# Design review: a minibinder against a DUF7678 domain

The target, a DUF7678 domain-containing protein from Bacillaceae: MRKIKLNYFPNDSNWVGGTIEDLEFEAKVFDEPSKYGIYGGKVSKLSIDGIANYDRGWEFGEDEPFVKDVVEFLEDSTKRFGGGF

The starting design, a 93-residue minibinder: PSPAERFLARVRATPEGRRLVEEMRRLLAAAGIELTEEMAAVLITDIGGGNSPTDEQVAAVEAEVTPEQLRVYKRVMRDLRRKYRELLDALAR

Computed backbone of the complex, before any changes:
Amino acid sequence: MRKIKLNYFPNDSNWVGGTIEDLEFEAKVFDEPSKYGIYGGKVSKLSIDGIANYDRGWEFGEDEPFVKDVVEFLEDSTKRFGGGF
Amino acid sequence: PSPAERFLARVRATPEGRRLVEEMRRLLAAAGIELTEEMAAVLITDIGGGNSPTDEQVAAVEAEVTPEQLRVYKRVMRDLRRKYRELLDALAR
């Protein structure tokens, strides 16, 4: 339902950027899940412009519905591409 | 040297990278956070890219500061990532 678009994921980096419903986001995505990732997954850093920031722990925005959508999208994308971008 | 120490050295080999490191130390010092060279290497590499440092390595550095300092640290590092993203991604090979 929500529109998520990737704008960049450089070959040499675990960082990815994009938009969700016109809000910019940036995330750092590891190859393996960790207890410090959101929901115990691979996303260790996430910033959604103005509404959420996670960096091995929540700064704000934990309950924002866009967070779940972006994390699921990124986790699904790593599965589709074999664990990396 | 460790992968993080090597990455920090690559960052410092450029004028923009030296400005990034100076800015990081200045902003964190203003909050009372004094970094060792080893901690600086971990933090710079954390915003750079790749699977190093691990979340455990960074969490160990973060454990050295108070909750108030940690909030400032996270804002500073987020802002530095955004400001220097292109440099950091170019050096992360």
């Amino acid at each position: 339902m929500r529109k998520i678009k990737l704008n960049y994921f450089p070959n040499d980096s675990n960082w990815v950027g994009g938009t969700i419903e016109d809000l910019e986001f940036e995330a750092k995505v590891f190859d393996e899940p960790s207890k410090y990732g959101i929901y115990g997954g691979k996303v260790s850093k996430l910033s959604i412009d103005g509404i959420a920031n996670y960096d091995r722990g929540w700064e704000f925005g934990e309950d924002e519905p866009f967070v779940k959508d972006v994390v699921e999208f990124l986790e699904d994308s790593t599965k589709r591409f074999g664990g990396g971008f | 040297p460790s992968p993080a120490e090597r990455f920090l050295a690559r960052v410092r080999a450029t004028p923009e990278g030296r400005r990034l490191v100076e800015e990081m130390r200045r902003l964190l010092a203003a909050a009372g956070i004094e970094l060792t060279e080893e901690m600086a290497a971990v933090l710079i590499t954390d915003i750079g890219g790749g699977n190093s440092p691990t979340d455990e390595q960074v969490a160990a550095v973060e454990a050295e500061v108070t909750p108030e300092q940690l909030r400032v640290y996270k804002r500073v590092m987020r802002d530095l990532r955004r400001k220097y993203r292109e440099l950091l991604d170019a050096l992360a090979r």

The site combined a basic patch (target Lys28, Lys45 and Arg56), exposed aromatics (target Trp15, Phe30 and Tyr36) and acidic residues (target Glu26, Asp55 and Glu59). The binder faced it with helices 3, 4 and 5 and the loop after helix 3.

All structures and binding outcomes here were computed, not measured. Each candidate was made from the running best and compared with it. Residues belong to the binder unless labelled as the target's.

## 1. Asp46Leu/Asp55Gly/Glu62Phe

Asp46, on helix 3, formed salt bridges across the target's basic patch. On helix 4, Asp55 lay against target Phe30 and Tyr36 and, like Glu62, paired with target Arg56. The variant's complex was predicted to be far looser, and no reliable pose emerged. Removing so much negative charge opposite the basic patch was a plausible cause.

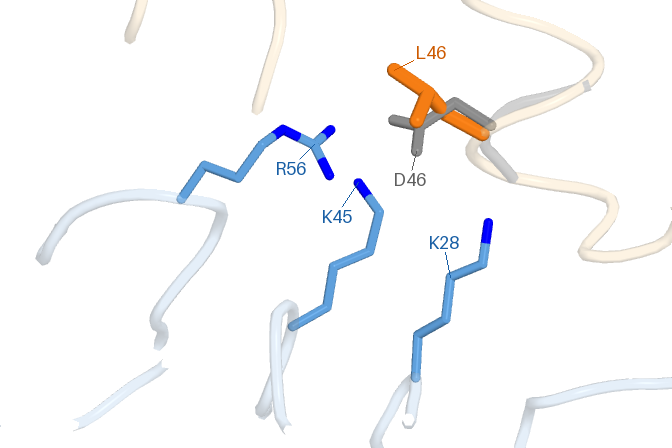
Asp46Leu laid onto the earlier pose near target Lys28, Lys45 and Arg56, with the old side chain gray, the new orange and target residues blue. In every panel, a dashed line is a polar contact in that particular model; the text counts only contacts that most of the models share.

## 2. Asp46Asn/Arg81Met/Arg85Tyr

Asp46 engaged the basic patch. On helix 5, Arg81 lay on target Trp15 and paired with target Glu26, while Arg85 rested on target Tyr8. With these changes installed, the binder was expected to be much inferior, and its placement was uncertain. Asparagine and methionine roughly preserve size but cannot form salt bridges, suggesting that charge mattered.

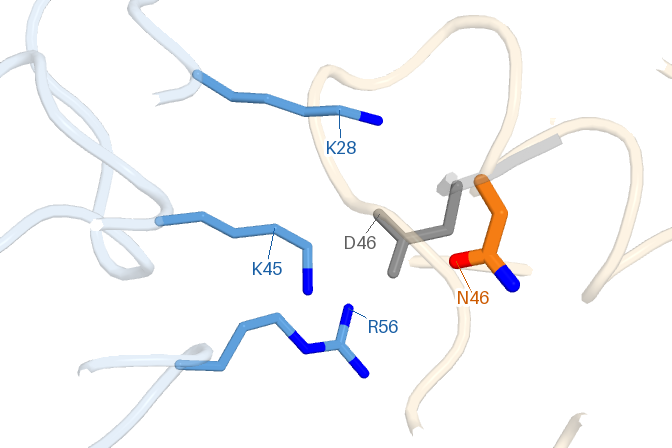
Asp46Asn with target Lys28, Lys45 and Arg56.

## 3. Gly48Phe/Arg82Tyr/Arg85Lys

Loop residue Gly48 grazed target Ser13 and Trp15, Arg82 hydrogen-bonded to target Ser47, and Arg85 met target Tyr8. When these changes were introduced, modelled binding declined sharply. Lys85 paired with target Glu26, but Phe48 only brushed target Trp15 and Tyr82 found no lasting partner. The aromatics apparently added bulk without useful packing.

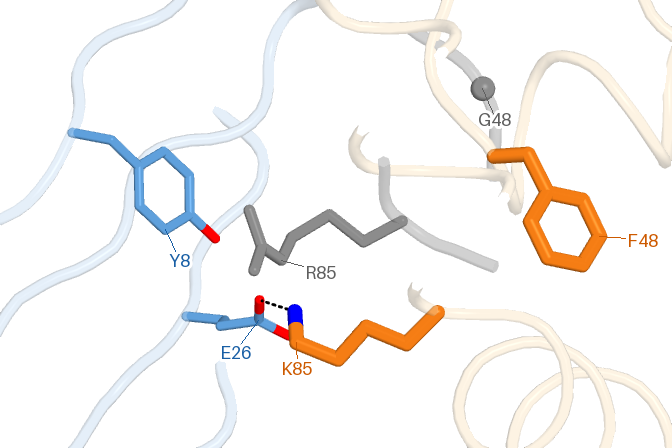
Arg85Lys and Gly48Phe with target Tyr8 and Glu26.

## 4. Arg75Met/Arg81Ala

Arg75 skimmed target Glu59, whereas Arg81 engaged both target Trp15 and Glu26. For this variant, predicted affinity fell. Met75 made no consistent contact, and Ala81 still touched target Trp15 but could not pair with target Glu26. That missing salt bridge probably contributed, as may the loss of Asp46's bridge to target Lys28.

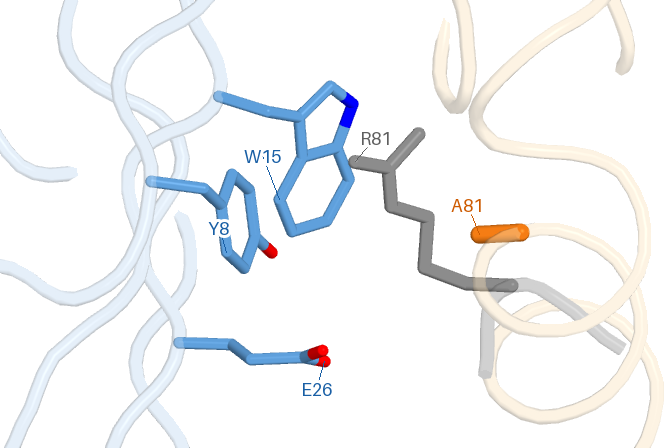
Arg81Ala with target Tyr8, Trp15 and Glu26.

## 5. Asp46His/Glu56Gln

Asp46 sat in the basic patch, and Glu56 leaned on target Tyr36. The variant's affinity was estimated to be far below that of the running best, with no dependable binding geometry. Histidine, bulkier and mostly neutral, probably could not replace a carboxylate among positive charges, although Glu56Gln may have shared the blame.

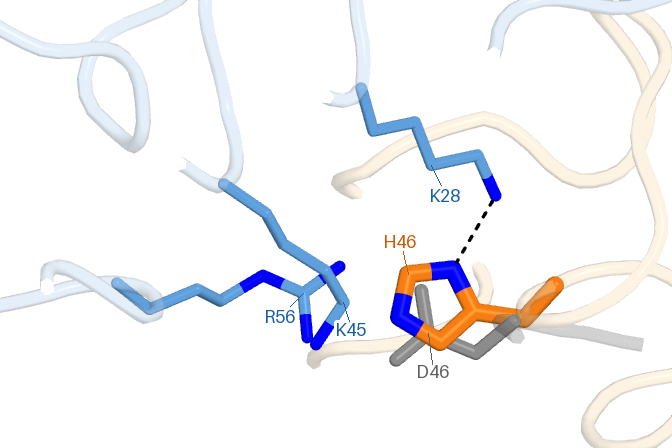
Asp46His with target Lys28, Lys45 and Arg56.

## 6. Ala13Arg/Asp55Asn/Met77Lys

Ala13 (helix 1) and Met77 (helix 5) had no regular target contact. Asp55 packed against target Phe30 and Tyr36, hydrogen-bonded to target Ser34 and paired with target Arg56. Predicted affinity went up, and this candidate became the running best.

Asn55 kept the packing and hydrogen-bonded to target Ser34, Ser44 and Arg56. Lys77 formed a salt bridge with target Asp55, despite the nearby positive charges of target Lys45 and Arg56. Arg13 stayed out of the interface. An amide both donates and accepts hydrogen bonds, which may have suited this partly aromatic spot, but the new salt bridge was an equally plausible explanation.

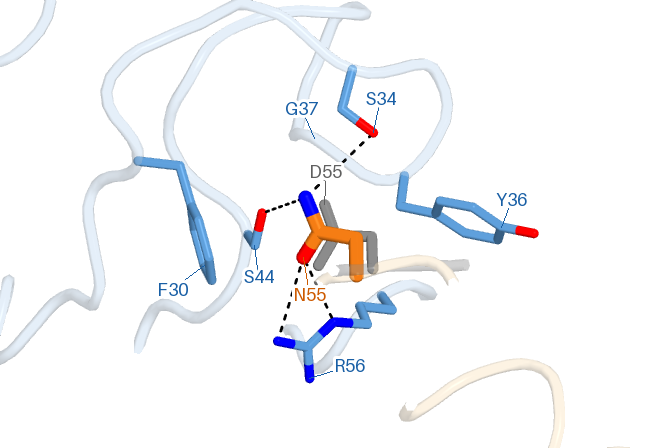
Asp55Asn with target Phe30, Ser34, Tyr36, Ser44 and Arg56.

## 7. Gly48Trp/Arg85Leu

Gly48 lightly touched target Ser13 and Trp15, and Arg85 lay on target Tyr8. The resulting complex was predicted to be looser. Trp48 made only glancing contacts, Leu85 lost touch, and the backbone of Gly49 and Gly50 stopped hydrogen-bonding to target Lys28. A large ring may have disturbed this glycine-rich loop.

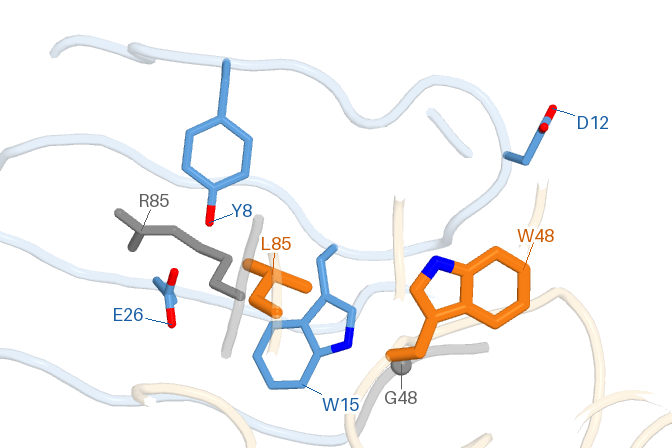
Gly48Trp and Arg85Leu with target Tyr8, Asp12, Trp15 and Glu26.

## 8. Gln57Arg/Val58Glu/Val76Leu

Of these positions, only Val58 consistently met the target, packing against target Arg56. With the changes in place, the binder was expected to be inferior. Arg57 and Leu76 remained uninvolved. Glu58 touched target Arg56 without forming a salt bridge, while Asp46 lost its bridge to target Lys28. The extra acid may have unsettled the existing charge pairing.

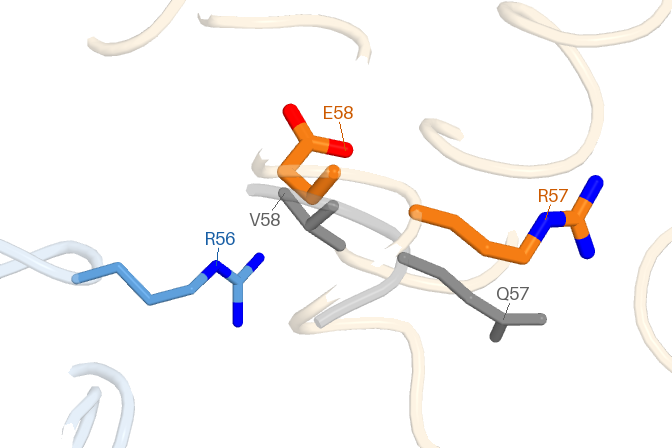
Val58Glu and Gln57Arg with target Arg56.

## 9. Ala59Val/Arg78Ile

Ala59 rested on target Tyr36, and Arg78 on target Asn53. On introducing these changes, modelled binding held roughly steady, and the running best stood. Val59 additionally reached target Arg56, while Ile78 scarcely met target Asn53. Small gains and losses may have cancelled.

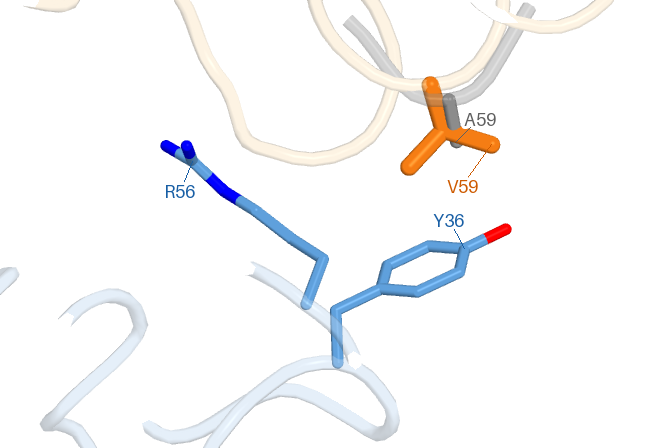
Ala59Val with target Tyr36 and Arg56.

## 10. Asn51Asp/Val58Glu/Lys77Met

Asn51 hydrogen-bonded to target Asn14, Val58 packed on target Arg56, and Lys77 paired with target Asp55. For this variant, computed affinity declined. Asp51 and Met77 made no persistent contacts. Glu58 now formed salt bridges across the basic patch, but Asp46 lost its bridge to target Arg56. The two acids may have competed, and giving up Lys77's pairing probably cost something too.

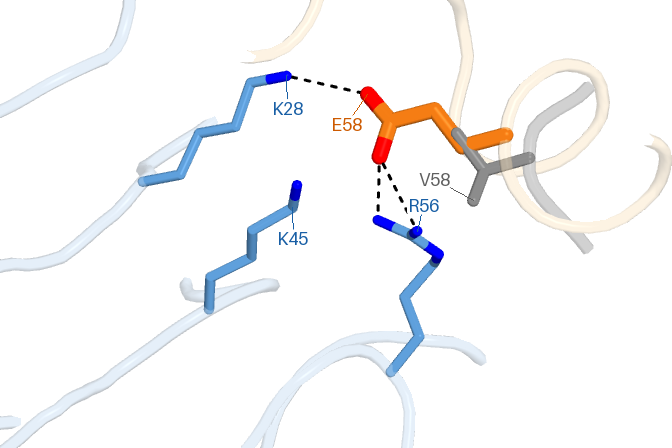
Val58Glu with target Lys28, Lys45 and Arg56.

## 11. Asn55Glu/Arg93Asn

Asn55 hydrogen-bonded to target Ser34, Ser44 and Arg56, while the terminal Arg93 brushed target Asn11 and Asp12. Affinity was estimated to be lower than that of the running best. Asn93 remained peripheral. Glu55 paired with target Arg56 but gave up the serine hydrogen bonds and the packing on target Phe30, suggesting that a short polar side chain fitted better.

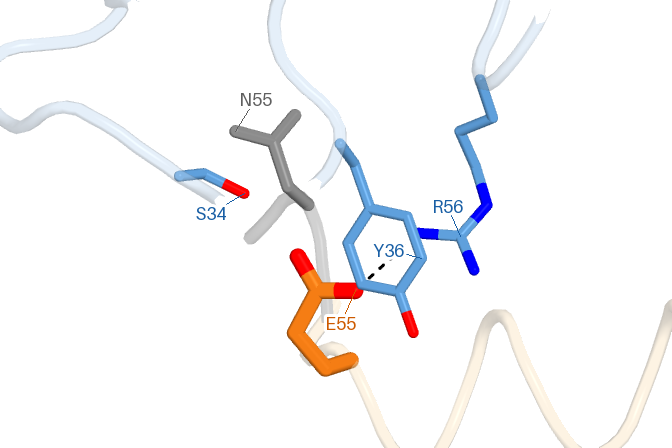
Asn55Glu, with the old binder laid onto the new pose, near target Ser34, Tyr36 and Arg56.

## 12. Pro53Val/Lys74Phe

Pro53 grazed target Phe30. Lys74, on helix 5, packed against target Asp55 and Glu59 and hydrogen-bonded to the former's backbone. Predicted affinity stayed about level, so neither change was kept. Val53 touched as lightly as proline had, and Phe74 retained the packing without the hydrogen bond. Covering this surface with a large side chain may have been enough to compensate.

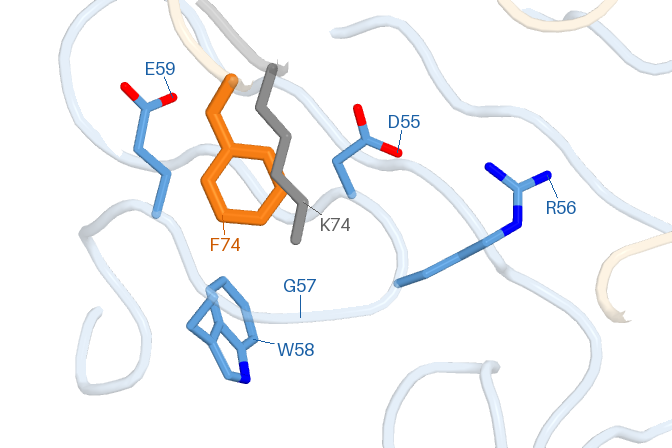
Lys74Phe with the target segment from Asp55 to Glu59.

## 13. Gly48Asn/Arg81Asn

Gly48 sat at the edge of target Trp15, while Arg81 packed on that ring and paired with target Glu26. The complex was predicted to be much looser. Asn48 added little, and the loop's hydrogen bonds to target Lys28 disappeared. Asn81 only grazed target Glu26, presumably lacking the reach and charge to do arginine's job.

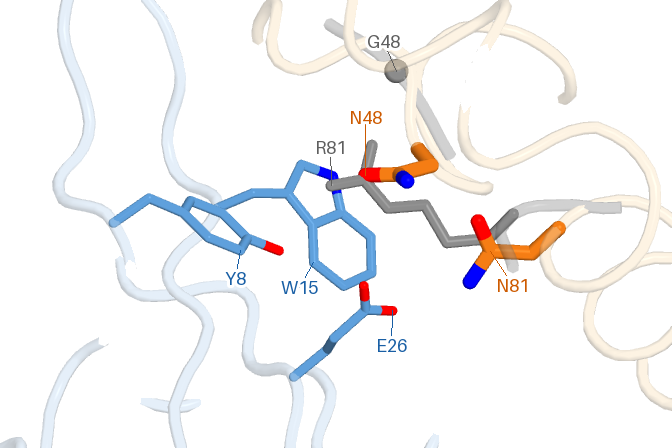
Arg81Asn and Gly48Asn with target Tyr8, Trp15 and Glu26.

## 14. Asp46Tyr/Lys74Gln/Arg93Tyr

Asp46 engaged the basic patch, Lys74 bonded to the backbone of target Asp55, and Arg93 skimmed target Asn11 and Asp12. With these changes, the binder was expected to be far inferior, and it could not be placed reliably. The same had happened whenever Asp46 was replaced, pointing to its carboxylate, although it was never changed alone.

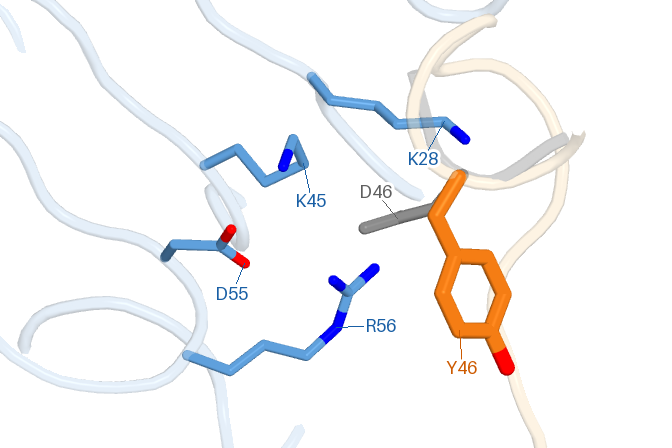
Asp46Tyr laid onto the earlier pose near target Lys28, Lys45, Asp55 and Arg56.

## 15. Arg75Lys/Arg81Lys

Arg75 had no stable partner, while Arg81 spanned target Trp15 and Glu26. When both became lysine, modelled binding dropped steeply. Lys75 remained unengaged. Lys81 kept the packing on target Trp15 but not the salt bridge, and backbone hydrogen bonds from Ile47, Gly49 and Gly50 were lost. Positive charge alone seemed insufficient: arginine's broad, flat guanidinium may have been needed to serve both partners.

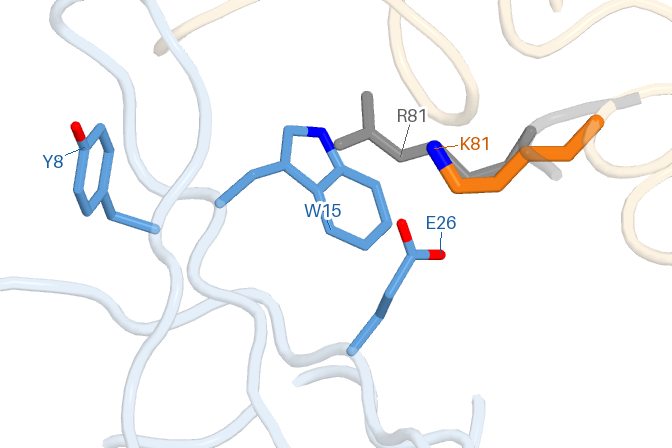
Arg81Lys with target Tyr8, Trp15 and Glu26.

## 16. Asn51Asp/Lys74Arg

Asn51 hydrogen-bonded to target Asn14, and Lys74 met target Asp55 and Glu59. For this variant, predicted affinity rose, making it the new running best.

Arg74 hydrogen-bonded to the backbone of target Asp55 and Trp58, made a backbone hydrogen bond with target Asn53, and extended its packing to target Gly57 and Trp58. Asp51 only brushed target Asp12, but the loop's contacts shifted: Gly48 bonded to target Trp15 and Ser52 to target Lys28. Arginine's multiple donors suit exposed backbone carbonyls, making it the likelier contributor, though neither change was tested alone.

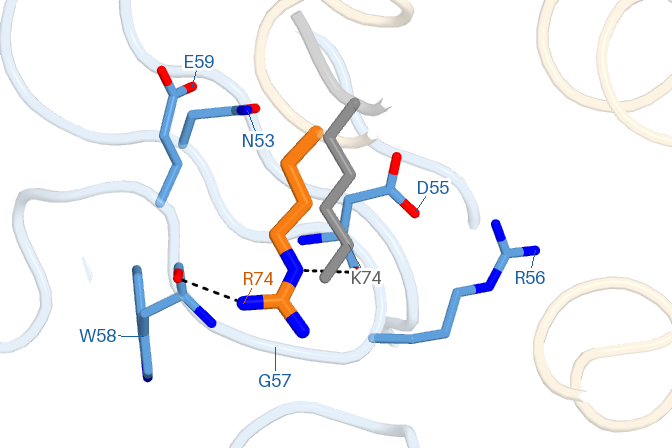
Lys74Arg with target Asn53 and the segment from Asp55 to Glu59.

## 17. Gly50Asn/Arg82Ser

Gly50 lay lightly against target Asp12 and Ser13, and Arg82 against target Ser47 and Asp49. The variant's affinity was estimated to fall below that of the running best. Asn50 gained a hydrogen bond to target Ser13, but Ser82 lost contact. Gly48's bond to target Trp15 and Ser52's packing on target Lys28 gave way to other backbone contacts, so the loop may have been pushed into a less favorable shape.

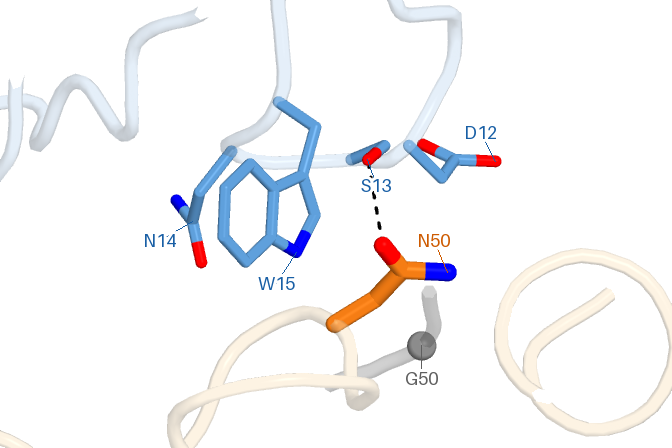
Gly50Asn with target Asp12, Ser13, Asn14 and Trp15.

## 18. Glu56Arg/Ala59Glu/Arg74Asn

Glu56 and Ala59 both packed on target Tyr36, and Arg74 gripped the target loop around Trp58. The complex was predicted to be far looser. Arg56 and Glu59 of the binder no longer held target Tyr36, and Asn74 merely grazed target Asp55 and Glu59. Weakening two separate contact areas at once probably explained the size of the drop.

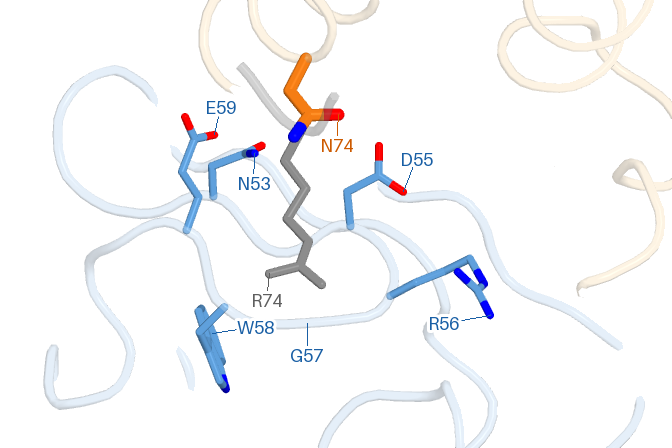
Arg74Asn with target Asn53 and the segment from Asp55 to Glu59.

## The final design

Candidate 16 was the best overall, carrying Ala13Arg/Asn51Asp/Asp55Asn/Lys74Arg/Met77Lys. It was predicted to bind far better than the starting design, with a confidently modelled interface.

Its sequence: PSPAERFLARVRRTPEGRRLVEEMRRLLAAAGIELTEEMAAVLITDIGGGDSPTNEQVAAVEAEVTPEQLRVYRRVKRDLRRKYRELLDALAR

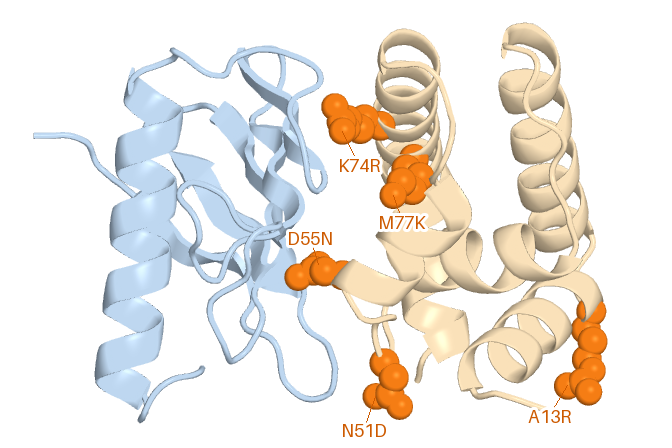
The final complex, with the target pale blue, the binder pale orange and side chains that differ from the start as orange spheres.

## What this target wants

The predictions favored aspartate at binder position 46, facing target Lys28, Lys45 and Arg56, and arginine at 81, spanning target Trp15 and Glu26. Every candidate that replaced either fared worse, even with asparagine at 46 or lysine at 81.

They also favored a short amide at 55, beside the target's serines and aromatics, and lysine at 77, opposite target Asp55. Position 74 suited a large side chain, preferably arginine, that could cover the target loop from Asp55 to Glu59. Positions 56 and 59 supplied packing on target Tyr36, with alanine or valine acceptable at 59.

The predictions argued against replacing loop glycines 48 and 50, adding an acid at 58, or lengthening 55 to glutamate. New contacts often came at the expense of existing ones around Asp46 and the loop. Because every candidate combined changes, these preferences remain inferences.